Nanobody design against a Streptomyces SAV-6107-like HEPN domain-containing protein

An aspartate sat in the middle of the helical site on this target, a negative charge flanked by an arginine and a stretch of small or hydrophobic residues. The target was a SAV-6107-like HEPN domain-containing protein from Streptomyces, possibly a single domain of the full protein, and the binder was a nanobody. All structures were predicted, and every outcome was computed from those models rather than measured.

Target sequence: MPEASPTSTDMGRDVDLALALAQGRPTGPAADEVRKRLRSHIWLLVDPAEEYAKDLADSRARDIATATVDHARGLLRDQGGDPAAMLRLLGKAVYHLMRYASQVQRHGQQQ

Starting nanobody sequence: QVQLVESGGGSVQAGGSLRLSCAASGNISSDYAMGWFRQAPGKEREGVAALFSSRGLTYYADSVKGRFTVSLDNAKNTVYLQMNSLKPEDTALYYCAAAKYLFYIAQGGGGEVDYWGQGTQVTVSA

The predicted pose of the binder on its target:
Amino acid sequence: MPEASPTSTDMGRDVDLALALAQGRPTGPAADEVRKRLRSHIWLLVDPAEEYAKDLADSRARDIATATVDHARGLLRDQGGDPAAMLRLLGKAVYHLMRYASQVQRHGQQQ
Amino acid sequence: QVQLVESGGGSVQAGGSLRLSCAASGNISSDYAMGWFRQAPGKEREGVAALFSSRGLTYYADSVKGRFTVSLDNAKNTVYLQMNSLKPEDTALYYCAAAKYLFYIAQGGGGEVDYWGQGTQVTVSA
């Protein structure tokens, strides 16, 4: 059974499941649960991902990462749209935020 | 520790079929997704199809959905890409890939892929 907080493995499995559900069964209880968990993952990841984004030296990379984080925050407020599209958007957001958040360990260690 | 060996590429007329094979040597864990990328001249590399067999998950790019089928032969540790109704725009260098998650093949540019094949050319003429 998972701990109180999801691991990166848990989040990665949910992103995979979101992609599969979007292609096959984008509605129903299983899809509803995956959308809910993905939003929870975004909520946990946005602050460390933003920290990574604002520490990037290259301005183009920083702009892209900042826009990605801002979009992900927007998904927490946006409940509308096509169910399959929402699964894909939430999964893609978690994928990018996981990559950004994993870099914050480097920042914290250097301090 | 893992090597991926592709075969089955070649030239075919539009509307034809090809089957790509990717034999995995070494200890491929059931915890890996297996799949295919392609790169056409002047285009970015894109994930085409992937299978996470132990989790019962598949992925297809929109451009190939309904025409391509990914499958696995567990006994031979070989993943296949059956490509039907081929079009000139399918012309590309095709790479077998193994990754910890399906989305590393589906949405990633390949930066998170753990193992790559050498690539096999597919050419579809009008």

Residues were numbered sequentially along each chain, not by an antibody scheme. In the starting model, the aspartate, target Asp16, accepted hydrogen bonds from the backbone of Leu102 and Phe103 in the binder's CDR3 and formed a salt bridge with Arg55 in CDR2. On the binder, Tyr101 lay over target Thr9, Gly12 and Asp16, Leu57 reached target Asp16 and Ala20, and the backbone of Tyr60 bonded to target Gln23. Further along CDR3, Tyr104, Gln107 and Glu112 met target Tyr95, Leu19 and Arg99, respectively. Each round tested a swap against the baseline, meaning the best design up to that point.

Round 1. F52I, in CDR2, was predicted to be neutral. The binder's Phe52 only grazed target Asp16, and the smaller, branched isoleucine did the same. Elsewhere, binder Asp31 gained a salt bridge with target Arg13, and binder Leu57 and Tyr59 settled against target Leu17 and Leu19, respectively, while Arg55 lost its salt bridge with target Asp16. These shifts may have offset one another, and the starting design remained the baseline.

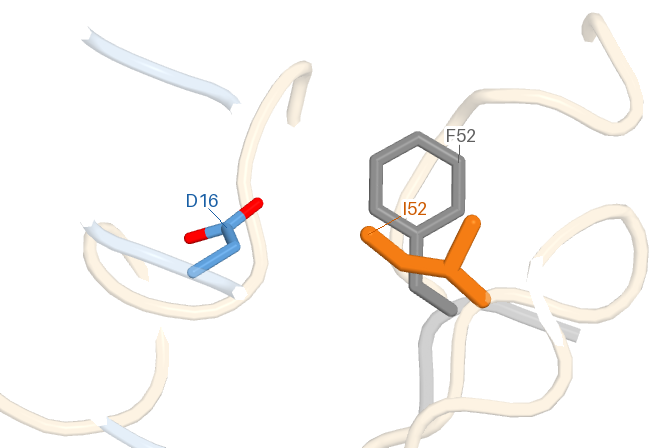
F52I beside target Asp16, with the old side chain in gray, the new one in orange and the target's residues in blue. Here and below, any dashes link polar atoms that lie close in one sampled model; a bond that most other predictions lack is treated as absent in the text.

Round 2. L102K, in CDR3, came out behind in the prediction. The binder's Leu102 had rested against target Asp16 while its backbone hydrogen-bonded to that residue. With lysine, the complex could not be modelled reliably, so there were no new contacts to interpret. A positive charge near an aspartate looks attractive on paper, but it may have been costly to strip water from the lysine in a spot that had held a hydrophobic side chain. Leucine stayed.

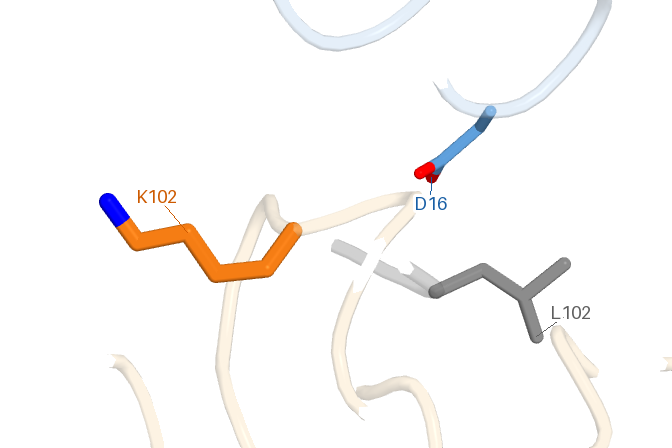
L102K near target Asp16, with the variant laid onto the earlier design's pose.

Round 3. G109D, also in CDR3, was a predicted gain. Neither the glycine nor the aspartate made a consistent contact with the target, so the contacts did not explain the result. An effect on the loop's shape or the binder's overall charge was possible but untested. The Asp109 design became the baseline.

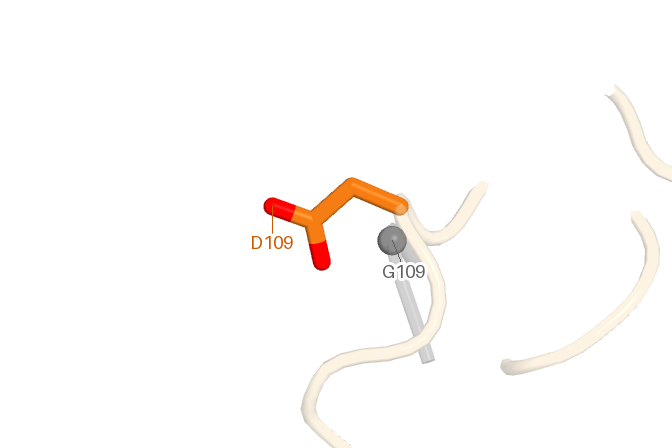
G109D, with no target residue close enough to be drawn.

Round 4. R55Y, in CDR2, was computed to be strongly unfavorable. The binder's Arg55 had lain along target Arg13, hydrogen-bonded to its backbone and formed a salt bridge with target Asp16, which presumably compensated for having the positive charges so close together. The tyrosine variant gave no dependable binding arrangement. A rigid, neutral ring probably could not reproduce the polar contacts of arginine's long, flexible side chain, and the swap was dropped.

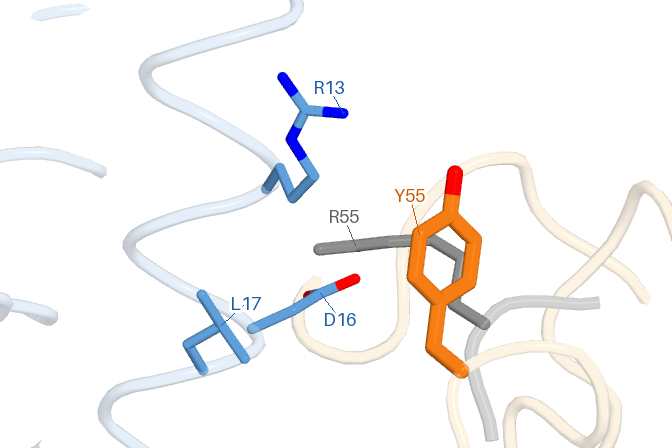
R55Y with target Arg13, Asp16 and Leu17.

Round 5. Y104W, in CDR3, came out far behind in the prediction. The binder's Tyr104 had leaned against target Tyr95, an aromatic pairing that tryptophan might in principle have extended. Instead, the model no longer placed the nanobody with any certainty. The larger, fused ring may have been the wrong size or shape for the available space. The baseline kept its tyrosine.

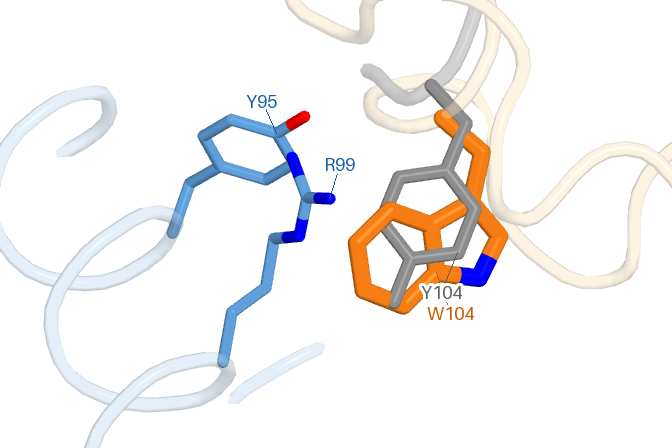
Y104W with target Tyr95 and Arg99.

Round 6. Y59N, in CDR2, brought a large predicted loss. The binder's Tyr59 had only brushed target Gln23, yet with asparagine the modelled complex became unreliable. So light a contact did not account for the size of the effect. The ring may have supported neighboring parts of the binder in a way that a short amide could not. Tyr59 was retained.

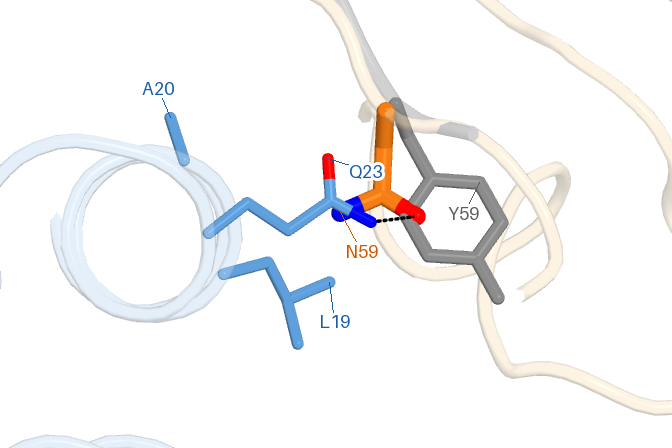
Y59N with target Leu19, Ala20 and Gln23.

Round 7. G108D, in CDR3, was predicted to be strongly deleterious. The binder's Gly108 had made only glancing contact with target Tyr95, and the aspartate variant yielded no trustworthy model of the complex. Glycine needs little room and permits backbone angles that other residues resist, so crowding or loop strain could have been responsible. The same substitution had been favorable one position later, showing that neighboring glycines were not interchangeable. This one was left in place.

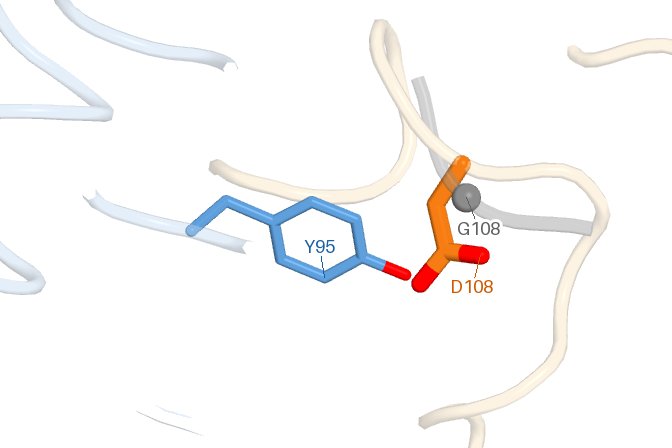
G108D near target Tyr95, with the variant laid onto the earlier design's pose.

Round 8. F103Q, in CDR3, was computed to be highly unfavorable. The binder's Phe103 had fitted against target Gly12, Val15 and Tyr95, with its backbone bonded to target Asp16. Glutamine left the nanobody's placement uncertain. Because glycine has no side chain, it leaves a shallow patch on a helix that a flat ring can cover, and a flexible amide was probably a poor substitute there. The baseline was unchanged.

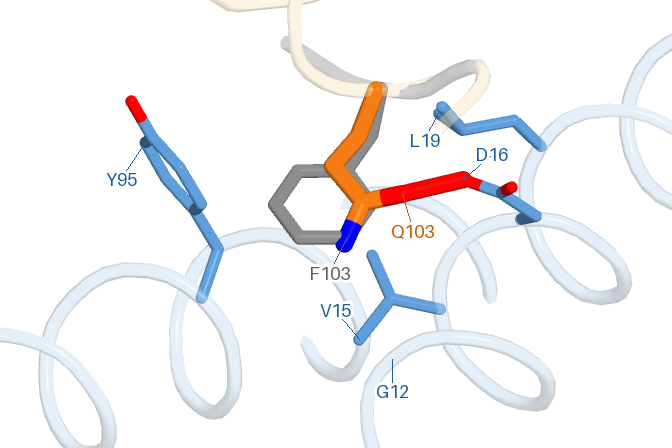
F103Q with target Gly12, Val15, Asp16, Leu19 and Tyr95.

Round 9. F103H, at the same position, came out ahead in the prediction. Histidine preserved the phenylalanine's contacts with target Gly12, Val15 and Tyr95, along with the backbone bond to target Asp16, and its side chain added a hydrogen bond to that aspartate. Glutamine could also have donated a hydrogen bond, so polarity alone was evidently insufficient. The likely advantage was a donor built into a flat ring that still fitted the patch. His103 joined Asp109 in the baseline.

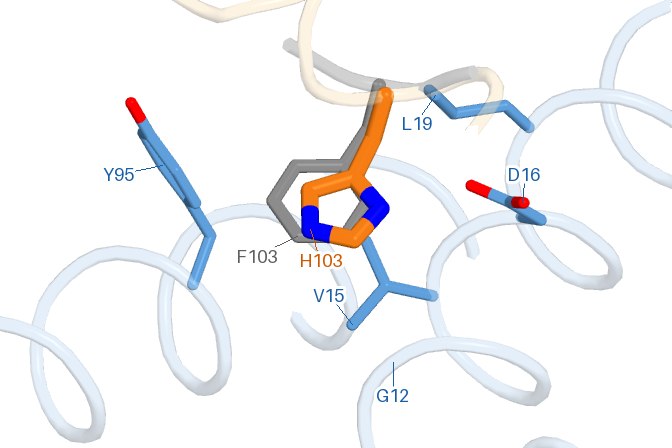
F103H with target Gly12, Val15, Asp16, Leu19 and Tyr95.

Round 10. Y101Q, in CDR3, was a large predicted loss. In this baseline, the binder's Tyr101 spanned target Gly12, Arg13 and Asp16, whereas glutamine touched only Gly12. The narrower side chain covered less of the helix, which suggested that the breadth of the ring mattered. The swap was not kept.

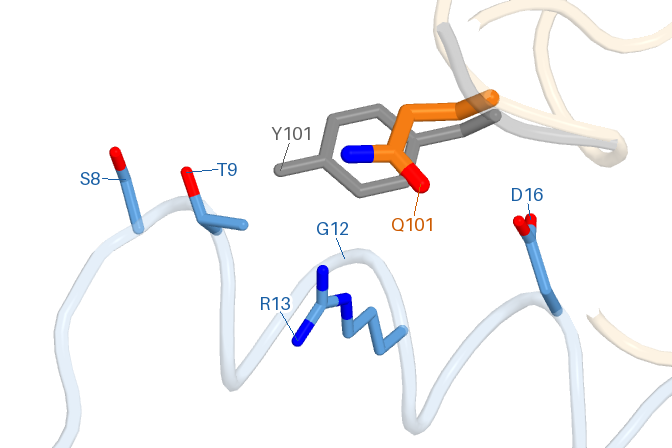
Y101Q with target Ser8, Thr9, Gly12, Arg13 and Asp16.

Round 11. R55F, in CDR2, fell far behind the baseline in the prediction. Phenylalanine still lay against target Arg13, but the arginine's hydrogen bond to that residue's backbone and its salt bridge with target Asp16 were both gone. Removing the close approach of like charges did not make up the difference. Together with the tyrosine result, this suggested that an aromatic surface could not replace the polar contacts. Arg55 stayed.

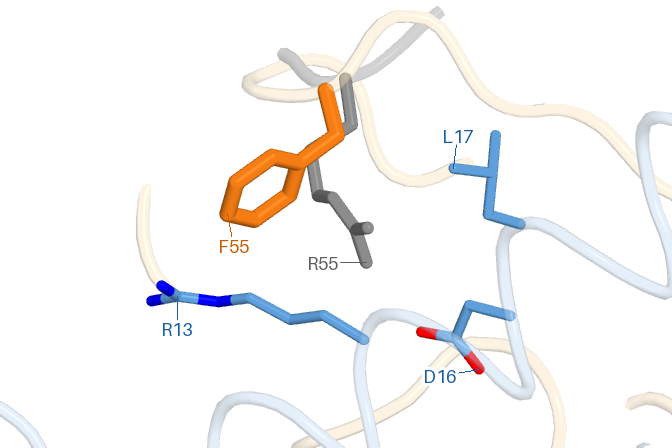
R55F with target Arg13, Asp16 and Leu17.

Round 12. Y101R, in CDR3, was predicted to be markedly deleterious. Arginine kept the contact with target Gly12 and found a hydrogen bond to the backbone of target Ser8, but gave up the tyrosine's contacts with target Arg13 and Asp16. The binder's Arg55 also lost its hydrogen bond to Arg13 and its salt bridge with Asp16. As with glutamine, losing the ring probably hurt, and an extra positive charge near these arginines may have disturbed them further. Tyrosine was kept.

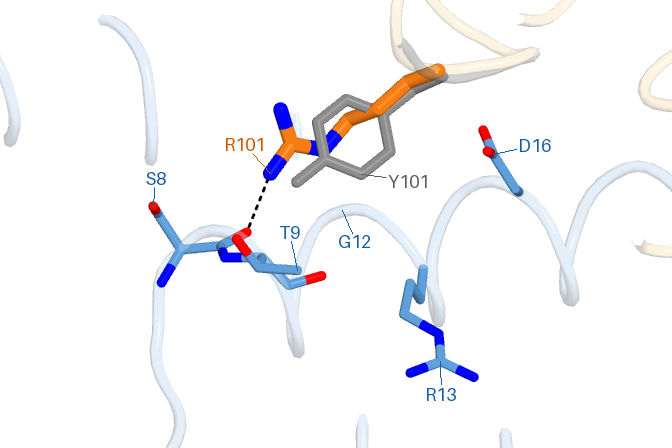
Y101R with target Ser8, Thr9, Gly12, Arg13 and Asp16.

Round 13. L102M, in CDR3, was computed to be favorable. Like leucine, the binder's methionine rested against target Asp16 and bonded to it through the backbone, so the contacts offered no clear explanation. An unbranched, flexible hydrophobic side chain may have fitted more comfortably. Lysine was unbranched too but had fared worse, which pointed to a preference for an uncharged residue. Met102 was carried into the baseline with His103 and Asp109.

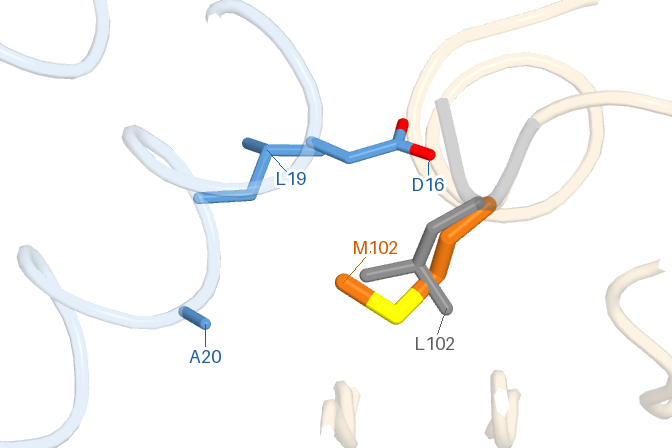
L102M with target Asp16, Leu19 and Ala20.

Round 14. R55P, in CDR2, was a predicted loss. Proline made no lasting contact with the target, forfeiting the arginine's interactions with target Arg13 and Asp16. A hydrogen bond from the binder's framework residue Lys65 to the backbone of target Gln23 also disappeared. The drop was smaller than with the aromatic swaps, though those had been made on earlier baselines. All of these replacements lacked arginine's charge and reach, the likeliest shared cause, and the baseline stood.

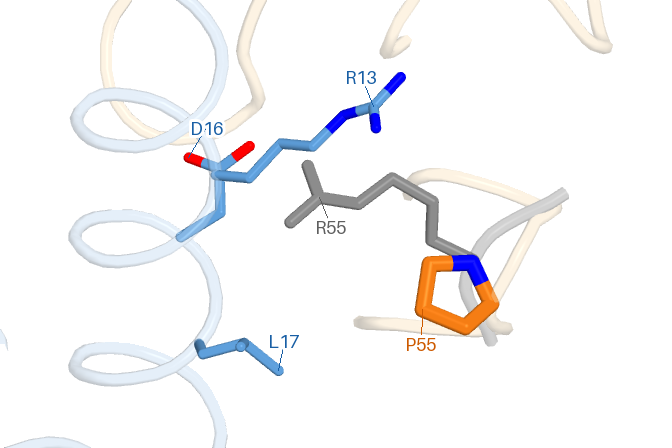
R55P with target Arg13, Asp16 and Leu17.

Round 15. Y101Q, now tested on the Met102 baseline, was computed to be unfavorable. Here the binder's Tyr101 covered target Gly12 and Asp16, while glutamine again reached only Gly12. The penalty was milder than in round 10, perhaps because the tyrosine no longer had a contact with target Arg13 to lose. The preference for the ring held in both backgrounds, and Tyr101 remained.

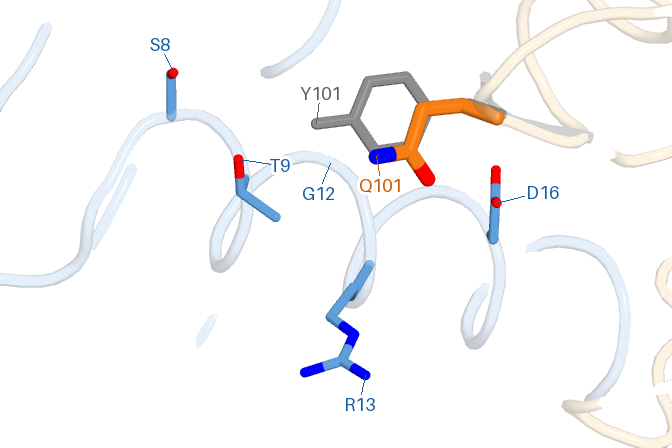
Y101Q with target Ser8, Thr9, Gly12, Arg13 and Asp16.

Round 16. Y104F, in CDR3, made essentially no predicted difference. The binder's phenylalanine sat against target Tyr95 just as the tyrosine had, suggesting that the hydroxyl contributed little. Set beside the tryptophan result, this pointed to ring size and shape as the important features. With no advantage from the swap, the baseline kept Tyr104.

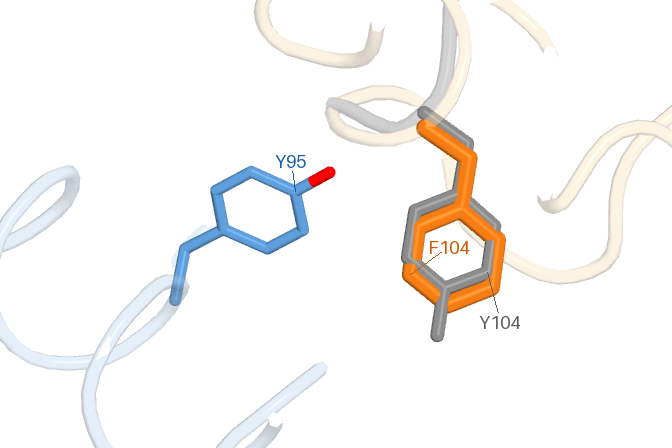
Y104F with target Tyr95.

The best design overall was the round 13 baseline, L102M/F103H/G109D, with all its swaps in CDR3. It came out far ahead of the starting design in the prediction, and its interface was modelled with confidence.

Final nanobody sequence: QVQLVESGGGSVQAGGSLRLSCAASGNISSDYAMGWFRQAPGKEREGVAALFSSRGLTYYADSVKGRFTVSLDNAKNTVYLQMNSLKPEDTALYYCAAAKYMHYIAQGDGGEVDYWGQGTQVTVSA

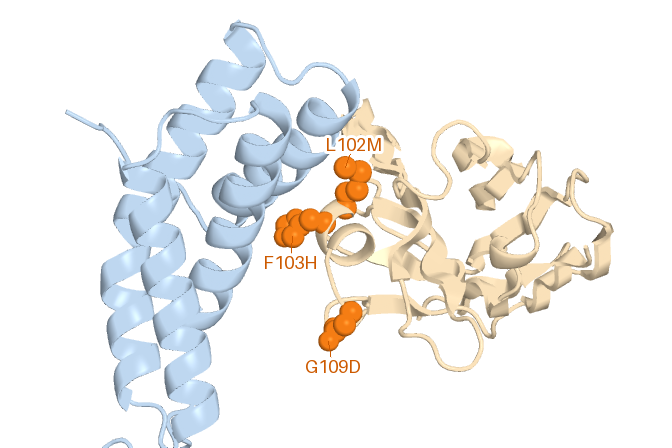
The whole final complex, with the target in pale blue, the binder in pale orange and the side chains that differ from the start as orange spheres.

Taken together, the predictions favored a binder organized around target Asp16, with backbone hydrogen bonds from binder positions 102 and 103, a side-chain hydrogen bond from His103 and a salt bridge from Arg55, which also engaged target Arg13. They favored flat rings around target Gly12: tyrosine at binder position 101 and histidine, ahead of phenylalanine, at 103. Position 102 did best with an uncharged, hydrophobic side chain, methionine ahead of leucine, and position 104 accepted either tyrosine or phenylalanine against target Tyr95. Aspartate was preferred to glycine at 109 for reasons the contacts did not reveal.

Around that core, the final model placed binder Leu57 against target Asp16, Leu17 and Ala20, Gln107 against target Leu19, and Glu112 against target Tyr95 and Arg99, while binder Tyr59, Tyr60 and Lys65 met target Gln23. Of these binder residues, only Tyr59 was tested. The predictions argued against aromatics or proline at binder position 55, glutamine or arginine at 101, lysine at 102, glutamine at 103 and tryptophan at 104. They also favored keeping Tyr59 and Gly108, where a light touch on the target had been no sign that a residue was safe to replace.